The surface this nanobody covers on the transcriptional activator FeaR of Klebsiella pneumoniae is mostly helical, with a short stretch of loop. It mixes hydrophobic side chains with charged and polar ones. All the structures and binding effects described here are computed, and none has been measured.

Target sequence: MRPVLHQRDPAPSRREKQFQKIIALIDASIQSEHLRPEWLASETGMSVRSLYRLFADQGLVVAQYIKNRRLDLCAQALQNVHDDEKLAGIGYRWGFSDHSHFSTAFKQRFGVTPGEYRKRCR

Starting nanobody (VHH): EVQLVESGGGLVQPGGSLRLSCAASGFYIQFFDMSWVRQAPGKGLEWIGRIFTGGGTAYNPSLQSLVTISRDNSKNTLYLQMNSLRAEDTATYYCARIRDYTDAFDYWGQGTTVTVSS

This is the structural model for those sequences.
């Protein structure tokens, strides 16, 4: 049974190419605390509204996507049993500007604090 | 036209192992957290685990020793490896996409049935 909306998509659209280009830019910039939707829109020559719409077409919210990517990288760093970096340092390395915000966002995503997460991995 | 199609179910003997697959279309799995859930006959849904976009996983503590969730982004496919299967693992298994920044599922498949019986 074919979806009703399946009518015009044999090749990557201009919007799909834009989306992939923006994903690549996010990955290249992920450690910079200046990476924000406004900066990203400016660097890619589009309005912030168009940027949010482009991500919404993929089921994503761009600001939350960036935050989740940073949190996932923090979790990977915390899993490294040979890395004794302080918890605040890990948050700063991946673009968080304040440890309290980092800890709260981390717990919201993973269900435990960064300290609890690291303790379980060791 | 997001679709998730589970496969790999069937009959397996107690103590056996099975790998289920979930083929995704209409989106790229690398950009979404994904989950497996199951439903035993006559029972409610039981959460199995979640794979985060960064590759980390979280599991239902009661199932953690039995299961491993993985994915292959190049094939747009999610996997559930199950080991040491028991009769109580008989269920229909579903993969699901987690809506960005929530714990809610927005799409899931038709399921694949696993029967553990001697």
């Amino acid at each position: 049974m074919r979806p009703v909306l399946h009518q015009r998509d044999p090749a990557p659209s201009r919007r799909e190419k834009q989306f992939q280009k923006i994903i690549a830019l996010i990955d290249a910039s992920i450690q910079s605390e200046h990476l924000r939707p406004e900066w990203l829109a400016s660097e890619t020559g589009m309005s912030v509204r168009s940027l949010y719409r482009l991500f919404a077409d993929q089921g994503l919210v761009v600001a939350q996507y960036i935050k989740n990517r940073r949190l996932d990288l923090c979790a990977q760093a915390l899993q490294n049993v040979h890395d004794d970096e302080k918890l605040a340092g890990i948050g700063y390395r991946w673009g968080f500007s304040d440890h309290s915000h980092f800890s709260t966002a981390f717990k919201q995503r993973f269900g435990v604090t960064p300290g609890e997460y690291r303790k379980r991995c060791r | 036209e997001v679709q998730l199609v589970e496969s790999g179910g069937g009959l397996v003997q107690p103590g056996g192992s099975l790998r289920l697959s979930c083929a995704a279309s209409g989106f790229y799995i690398q950009f979404f957290d994904m989950s497996w859930v199951r439903q035993a006959p006559g029972k409610g849904l039981e959460w199995i685990g979640r794979i985060f976009t960064g590759g980390g996983t979280a599991y239902n503590p009661s199932l953690q020793s039995l299961v491993t969730i993985s994915r292959d982004n190049s094939k747009n496919t999610l996997y559930l490896q199950m080991n040491s299967l028991r009769a109580e693992d008989t269920a229909t298994y579903y993969c699901a996409r987690i809506r960005d920044y929530t714990d809610a599922f927005d799409y899931w498949g038709q399921g694949t049935t696993v029967t553990v019986s001697s």

Residues are numbered sequentially along each chain, not by an antibody scheme. In the binder's CDR1, Y28 hydrogen-bonds to target E16, F31 and F32 cover a hydrophobic patch around target L60, and D33 pairs with target R109. CDR2 meets target D72, Q76, R109 and F110, while CDR3 lies against target V61 and Q64. Each step mutates the incumbent, the best design so far, and is judged against it.

## Step 1: Y28F/Y101R

Y28F/Y101R is predicted to impair binding. In CDR1, phenylalanine lacks the hydroxyl that Y28 offers target E16. In CDR3, a flexible, charged arginine replaces a ring that rests on target V61 and Q64. The variant cannot be placed reliably on the target, and the loss cannot be assigned to either mutation. The starting design remains the incumbent.

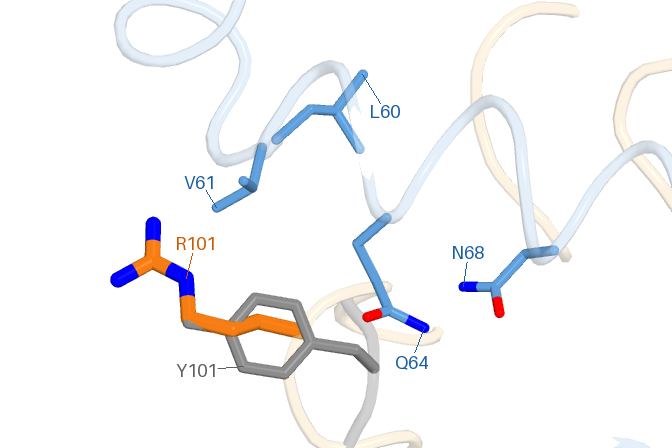
Y101R near target L60, V61, Q64 and N68, with the old side chain in gray, the new one in orange and target residues in blue. Only one of the repeated predictions is pictured each time, with dashes for its possible hydrogen bonds; only those that persist from model to model count as bonds in the text.

## Step 2: D100Y

D100Y improves predicted binding. The aspartate in CDR3 hydrogen-bonds to the backbone of target V61. Tyrosine gives up that bond but settles against target L60, Q64 and Y65, hydrogen-bonding to N68 and to the backbone of Q64 and Y65. This site probably suits a side chain that offers both packing surface and a polar group. D100Y is carried forward.

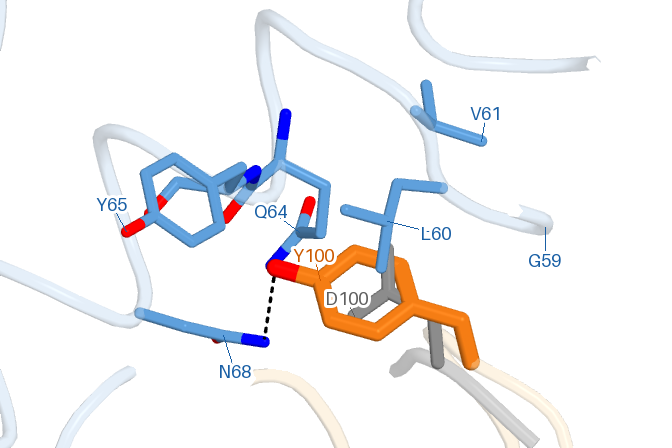
D100Y among target G59, L60, V61, Q64, Y65 and N68.

## Step 3: D33E/T53Q

For D33E/T53Q, the computed binding is far weaker. In the incumbent, D33 of CDR1 forms a salt bridge with target R109, and T53 of CDR2 hydrogen-bonds to target D72 and R109. The replacements keep the charge and polarity but are longer, so they may overshoot closely spaced partners. No dependable model of the complex emerges to check this, and both mutations are dropped.

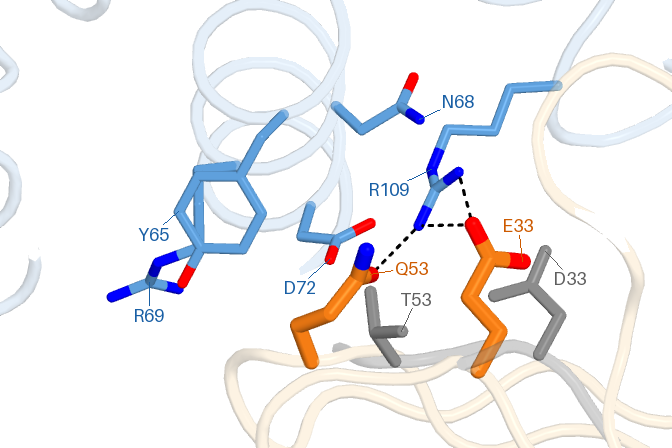
D33E and T53Q with target Y65, N68, R69, D72 and R109.

## Step 4: Y101G

Y101G is expected to make the binder neither tighter nor looser than the incumbent. Here Y101 leans on target Q64 and hydrogen-bonds to it, whereas glycine only grazes it. Removing a whole ring at no clear cost suggests that these CDR3 contacts contribute little overall. The incumbent is unchanged and keeps Y101.

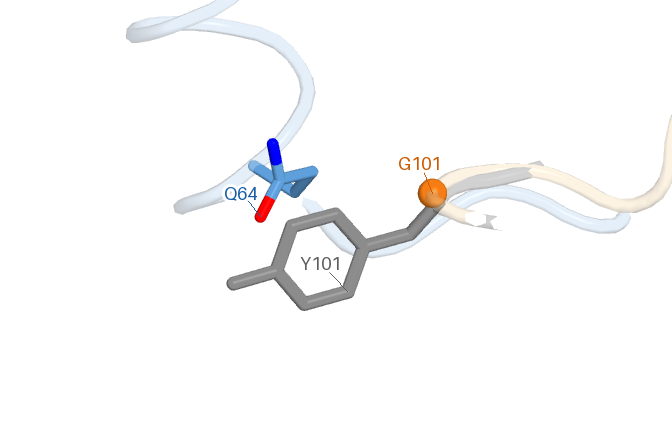
Y101G beside target Q64.

## Step 5: F31L/Y100W

The predicted binding outlook for F31L/Y100W is strongly negative. Binder F31 sits against target F19, I23, L60 and Y65, a hydrophobic patch that the smaller leucine may cover poorly. Tryptophan at binder position 100 adds bulk and removes the hydroxyl available to target N68. Either could be harmful, and the variant's position on the target is too uncertain to separate them. Neither is kept.

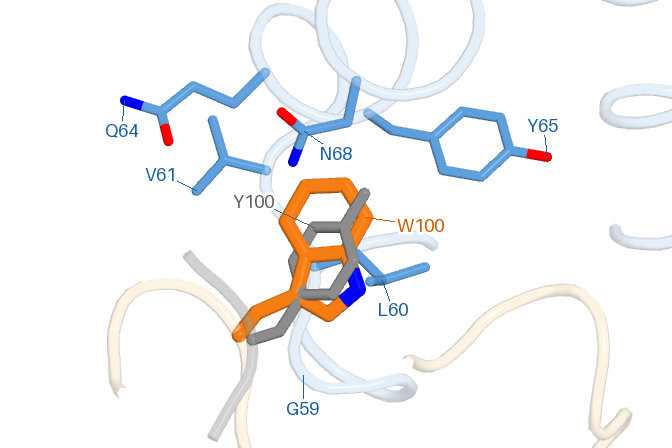
Y100W with target G59, L60, V61, Q64, Y65 and N68.

## Step 6: R50W/F52W

The R50W/F52W variant is modelled to bind much less readily than the incumbent. In CDR2, R50 lies close to the like charge of target R109, while F52 rests on target R109 and F110. Removing a repulsion should help in principle, but two tryptophans may be too bulky here. With no trustworthy placement of the variant, that remains an inference. The incumbent stands.

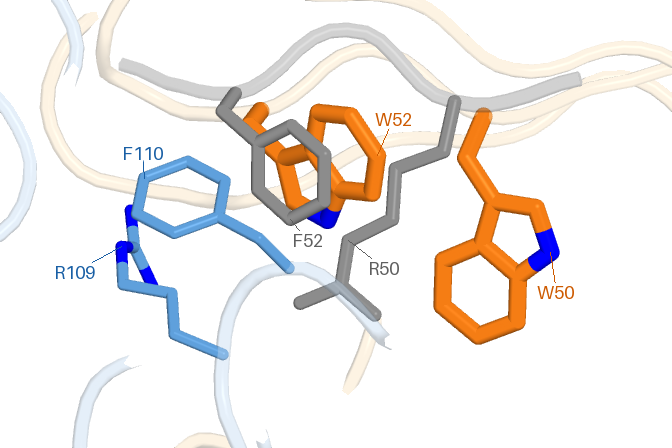
R50W and F52W next to target R109 and F110.

## Step 7: Y28F/F52M

Y28F/F52M brings a large predicted impairment. The binder again loses the hydroxyl facing target E16, and flexible methionine replaces the flat ring lying against target R109 and F110. Aromatic rings generally pair well with both arginine and phenylalanine, so each mutation has a plausible cost. The new contacts cannot be established, and the pair is discarded.

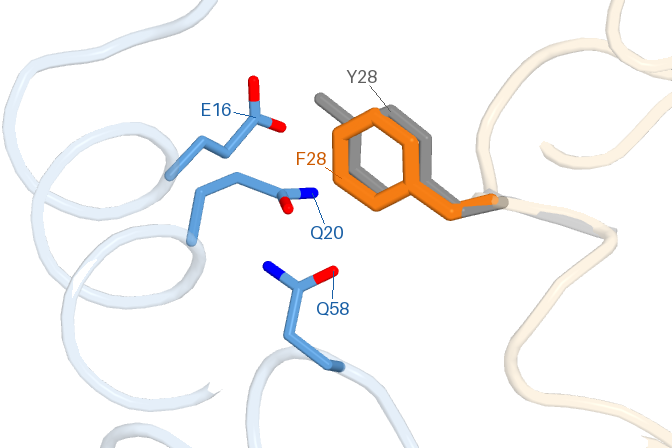
Y28F near target E16, Q20 and Q58.

## Step 8: G54Y/Y101R

G54Y/Y101R severely impairs modelled binding. The backbone of G54 in CDR2 hydrogen-bonds to target D72 and Q76, a close approach that a tyrosine ring could obstruct. Arginine replaces the binder's Y101 beside target Q64. The variant has no well-defined bound arrangement, and this step alone cannot apportion the loss. The incumbent holds.

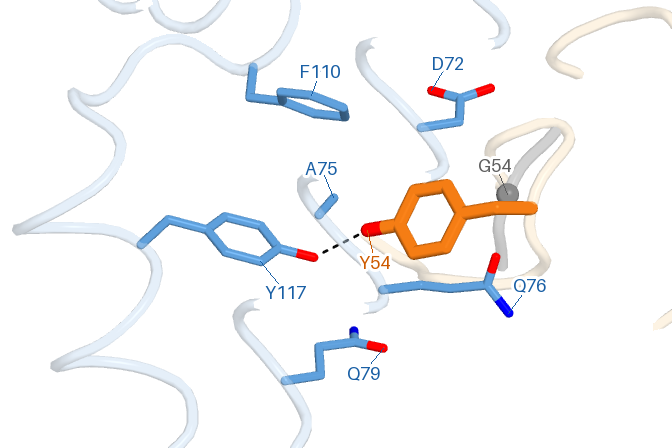
G54Y with target D72, A75, Q76, Q79, F110 and Y117.

## Step 9: G54R

Computed for G54R alone, binding is far weaker. Arginine might seem a natural partner for target D72, yet no credible complex replaces the one in which glycine's backbone bonds to target D72 and Q76. The likely requirement is glycine's small size or backbone freedom, which a complementary charge cannot supply. G54 stays.

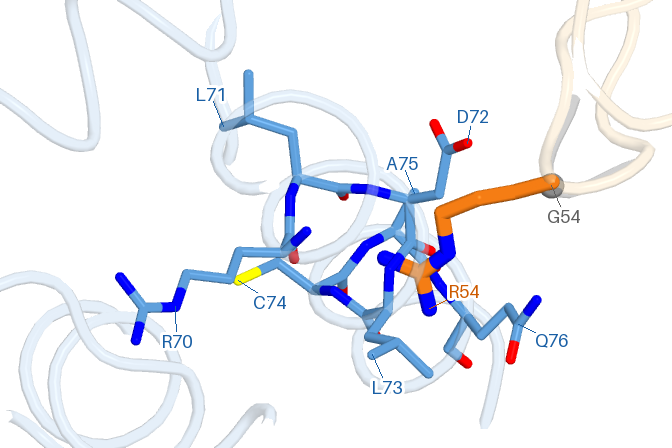
The G54R variant laid onto the earlier design's pose, beside target residues R70 through Q76.

## Step 10: Y28F/F32T

Y28F/F32T is expected to make a much looser binder. Both mutations fall in CDR1, where Y28 bonds to target E16 and F32 covers the target loop at G59 and L60. A short, polar threonine probably cannot cover that loop as a ring does, although the variant's geometry is unresolved and the missing hydroxyl may matter too. Neither mutation goes forward.

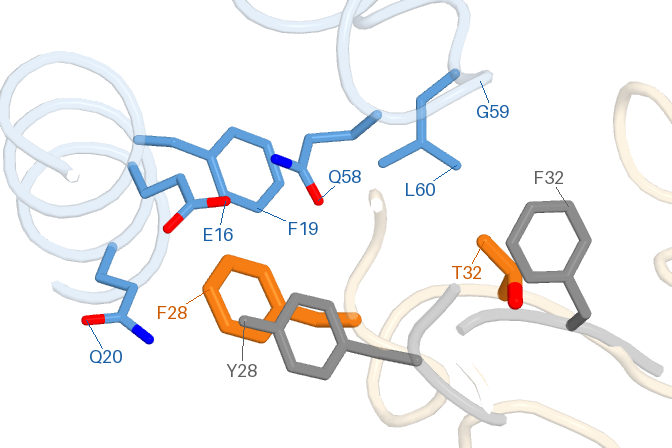
Y28F and F32T with target E16, F19, Q20, Q58, G59 and L60.

## Step 11: G56A

For G56A, the predicted binding outlook is positive. G56 in CDR2 has no consistent contact with the target, while alanine brushes target Q79, F110 and Y117. The added methyl group may fill a little space at the edge of the interface or steady the loop, but such light contacts do not settle the cause. G56A joins D100Y in the incumbent.

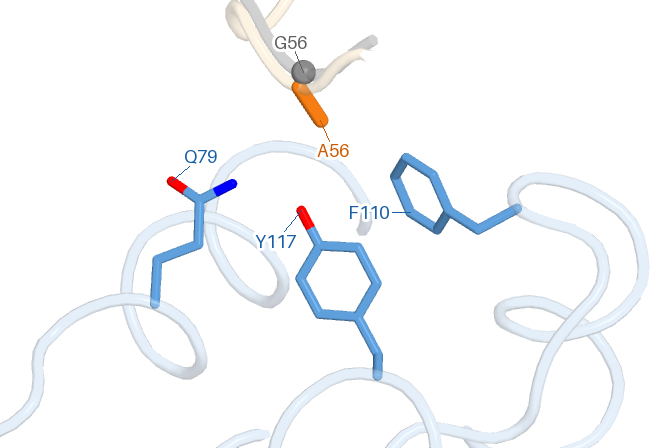
G56A near target Q79, F110 and Y117.

## Step 12: G54Y

The G54Y variant is predicted to bind far less readily than the incumbent. The glycine's backbone bonds to target D72 and Q76 again give way to an uncertain placement. Tyrosine is now the only change, so it could account for the loss in step 8 without Y101R. Together with G54R, this suggests that the position cannot take a large side chain, whether aromatic or charged. The mutation is rejected.

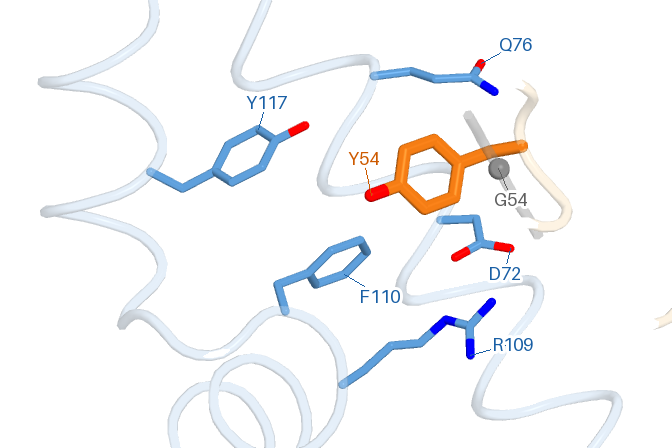
G54Y with target D72, Q76, R109, F110 and Y117.

## Step 13: T53A/Y101G

T53A/Y101G is a predicted improvement. Binder T53 hydrogen-bonds to target D72 and R109, which alanine only skims, and the packing of binder Y101 against target Q64 dwindles to a light touch. These reduced contacts do not explain the gain.

Y101G alone is about neutral in step 4, which points toward T53A, though that comparison predates G56A. Threonine's hydrogen bonds may not repay the cost of fitting it in and stripping water from its hydroxyl. Both mutations enter the incumbent.

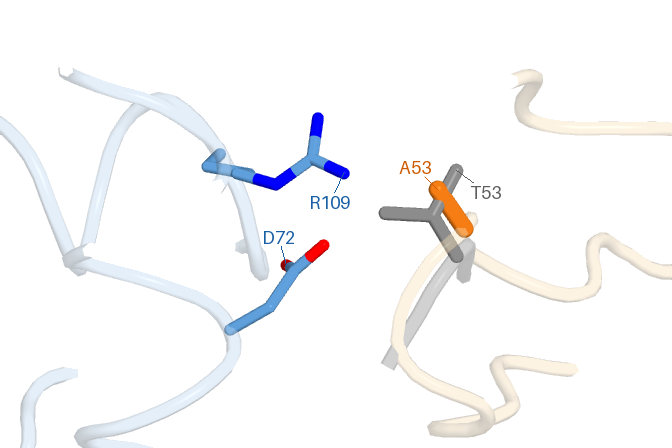
T53A beside target D72 and R109.

## Step 14: T57I

T57I impairs computed binding. Neither threonine nor isoleucine at this CDR2 position makes lasting contact with the target, so the interface offers no explanation. An indirect effect on the loop's shape is possible. The incumbent keeps T57.

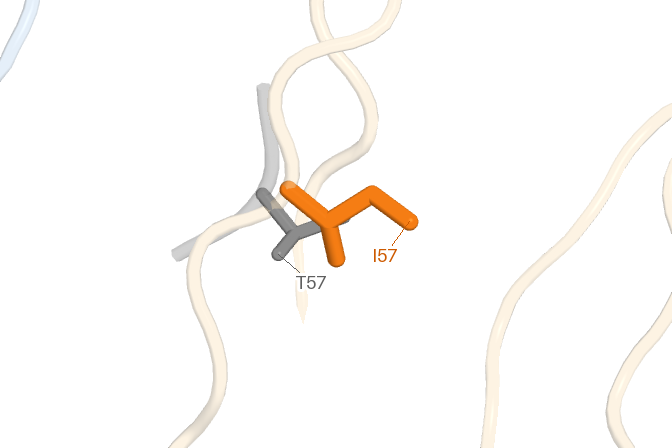
T57I, with no target residue close enough to be drawn.

## Step 15: Y100L

The computed result for Y100L is much weaker binding. Leucine lies against the same target residues as tyrosine, L60, V61, Q64 and Y65, but loses the hydrogen bond to target N68. The binder also shifts, and its Y28 no longer bonds to target E16. A polar anchor at position 100 may therefore help align the wider interface in a way that hydrophobic packing alone does not. Leucine is not retained.

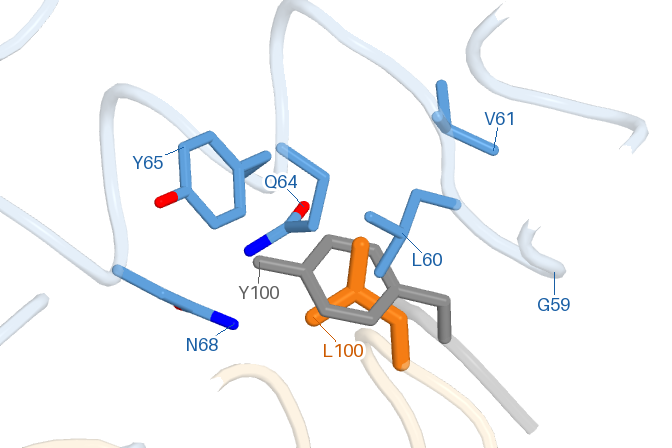
Y100L among target G59, L60, V61, Q64, Y65 and N68.

## Step 16: Y100Q/T102S

Y100Q/T102S is expected to make a tighter binder than the incumbent. Glutamine loses tyrosine's bond to target N68, but still fits against target L60, Q64 and Y65 and hydrogen-bonds to the backbone of target V61, as the original aspartate does. This is consistent with a site that rewards packing and polar bonding together.

Further along CDR3, neither T102 nor S102 holds a steady target contact. An indirect contribution is still possible, so the credit belongs to the pair, and both are carried forward.

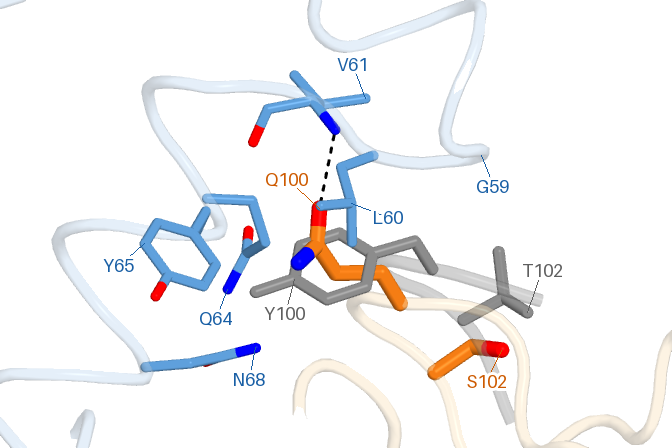
Y100Q and T102S with target G59, L60, V61, Q64, Y65 and N68.

## The resulting design and the target's preferences

The best design overall carries T53A/G56A/D100Q/Y101G/T102S relative to the start. It is predicted to bind far better than the starting nanobody, and its interface is modelled with confidence.

Final sequence: EVQLVESGGGLVQPGGSLRLSCAASGFYIQFFDMSWVRQAPGKGLEWIGRIFAGGATAYNPSLQSLVTISRDNSKNTLYLQMNSLRAEDTATYYCARIRQGSDAFDYWGQGTTVTVSS

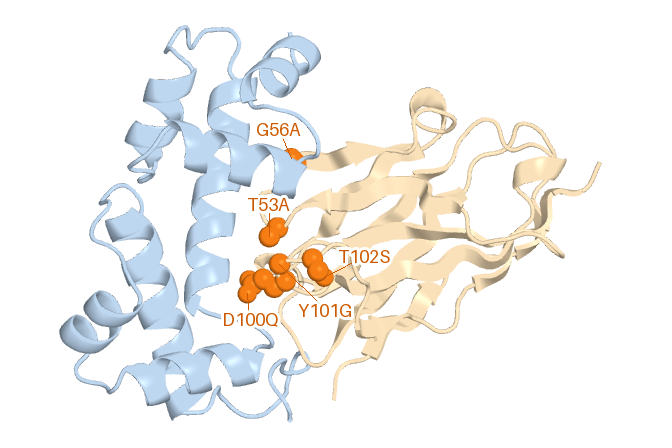
The whole final complex, with the target in pale blue, the binder in pale orange and the side chains that differ from the start as orange spheres.

The predictions favor keeping the binder's aromatic contacts: Y28 bonded to target E16, F31 on target F19, I23, L60 and Y65, F32 on target G59 and L60, and F52 on target R109 and F110. They also favor retaining the short, acidic D33 opposite target R109. Every variant altering these positions fares worse, but each carries a second mutation, so their individual importance is uncertain. Binder R50 is tolerated despite the nearby like charge.

In CDR2, the predictions favor small residues: glycine at 54, whose backbone bonds to target D72, and alanine at 53 and 56. In CDR3, they favor a side chain at 100 that both packs and hydrogen-bonds, either tyrosine or, alongside S102, glutamine. Position 101 needs no ring.

They disfavor large side chains at binder position 54, leucine or a return to aspartate at 100, and isoleucine at 57. They also argue against lengthening positions 33 and 53 together, or placing tryptophan at both 50 and 52.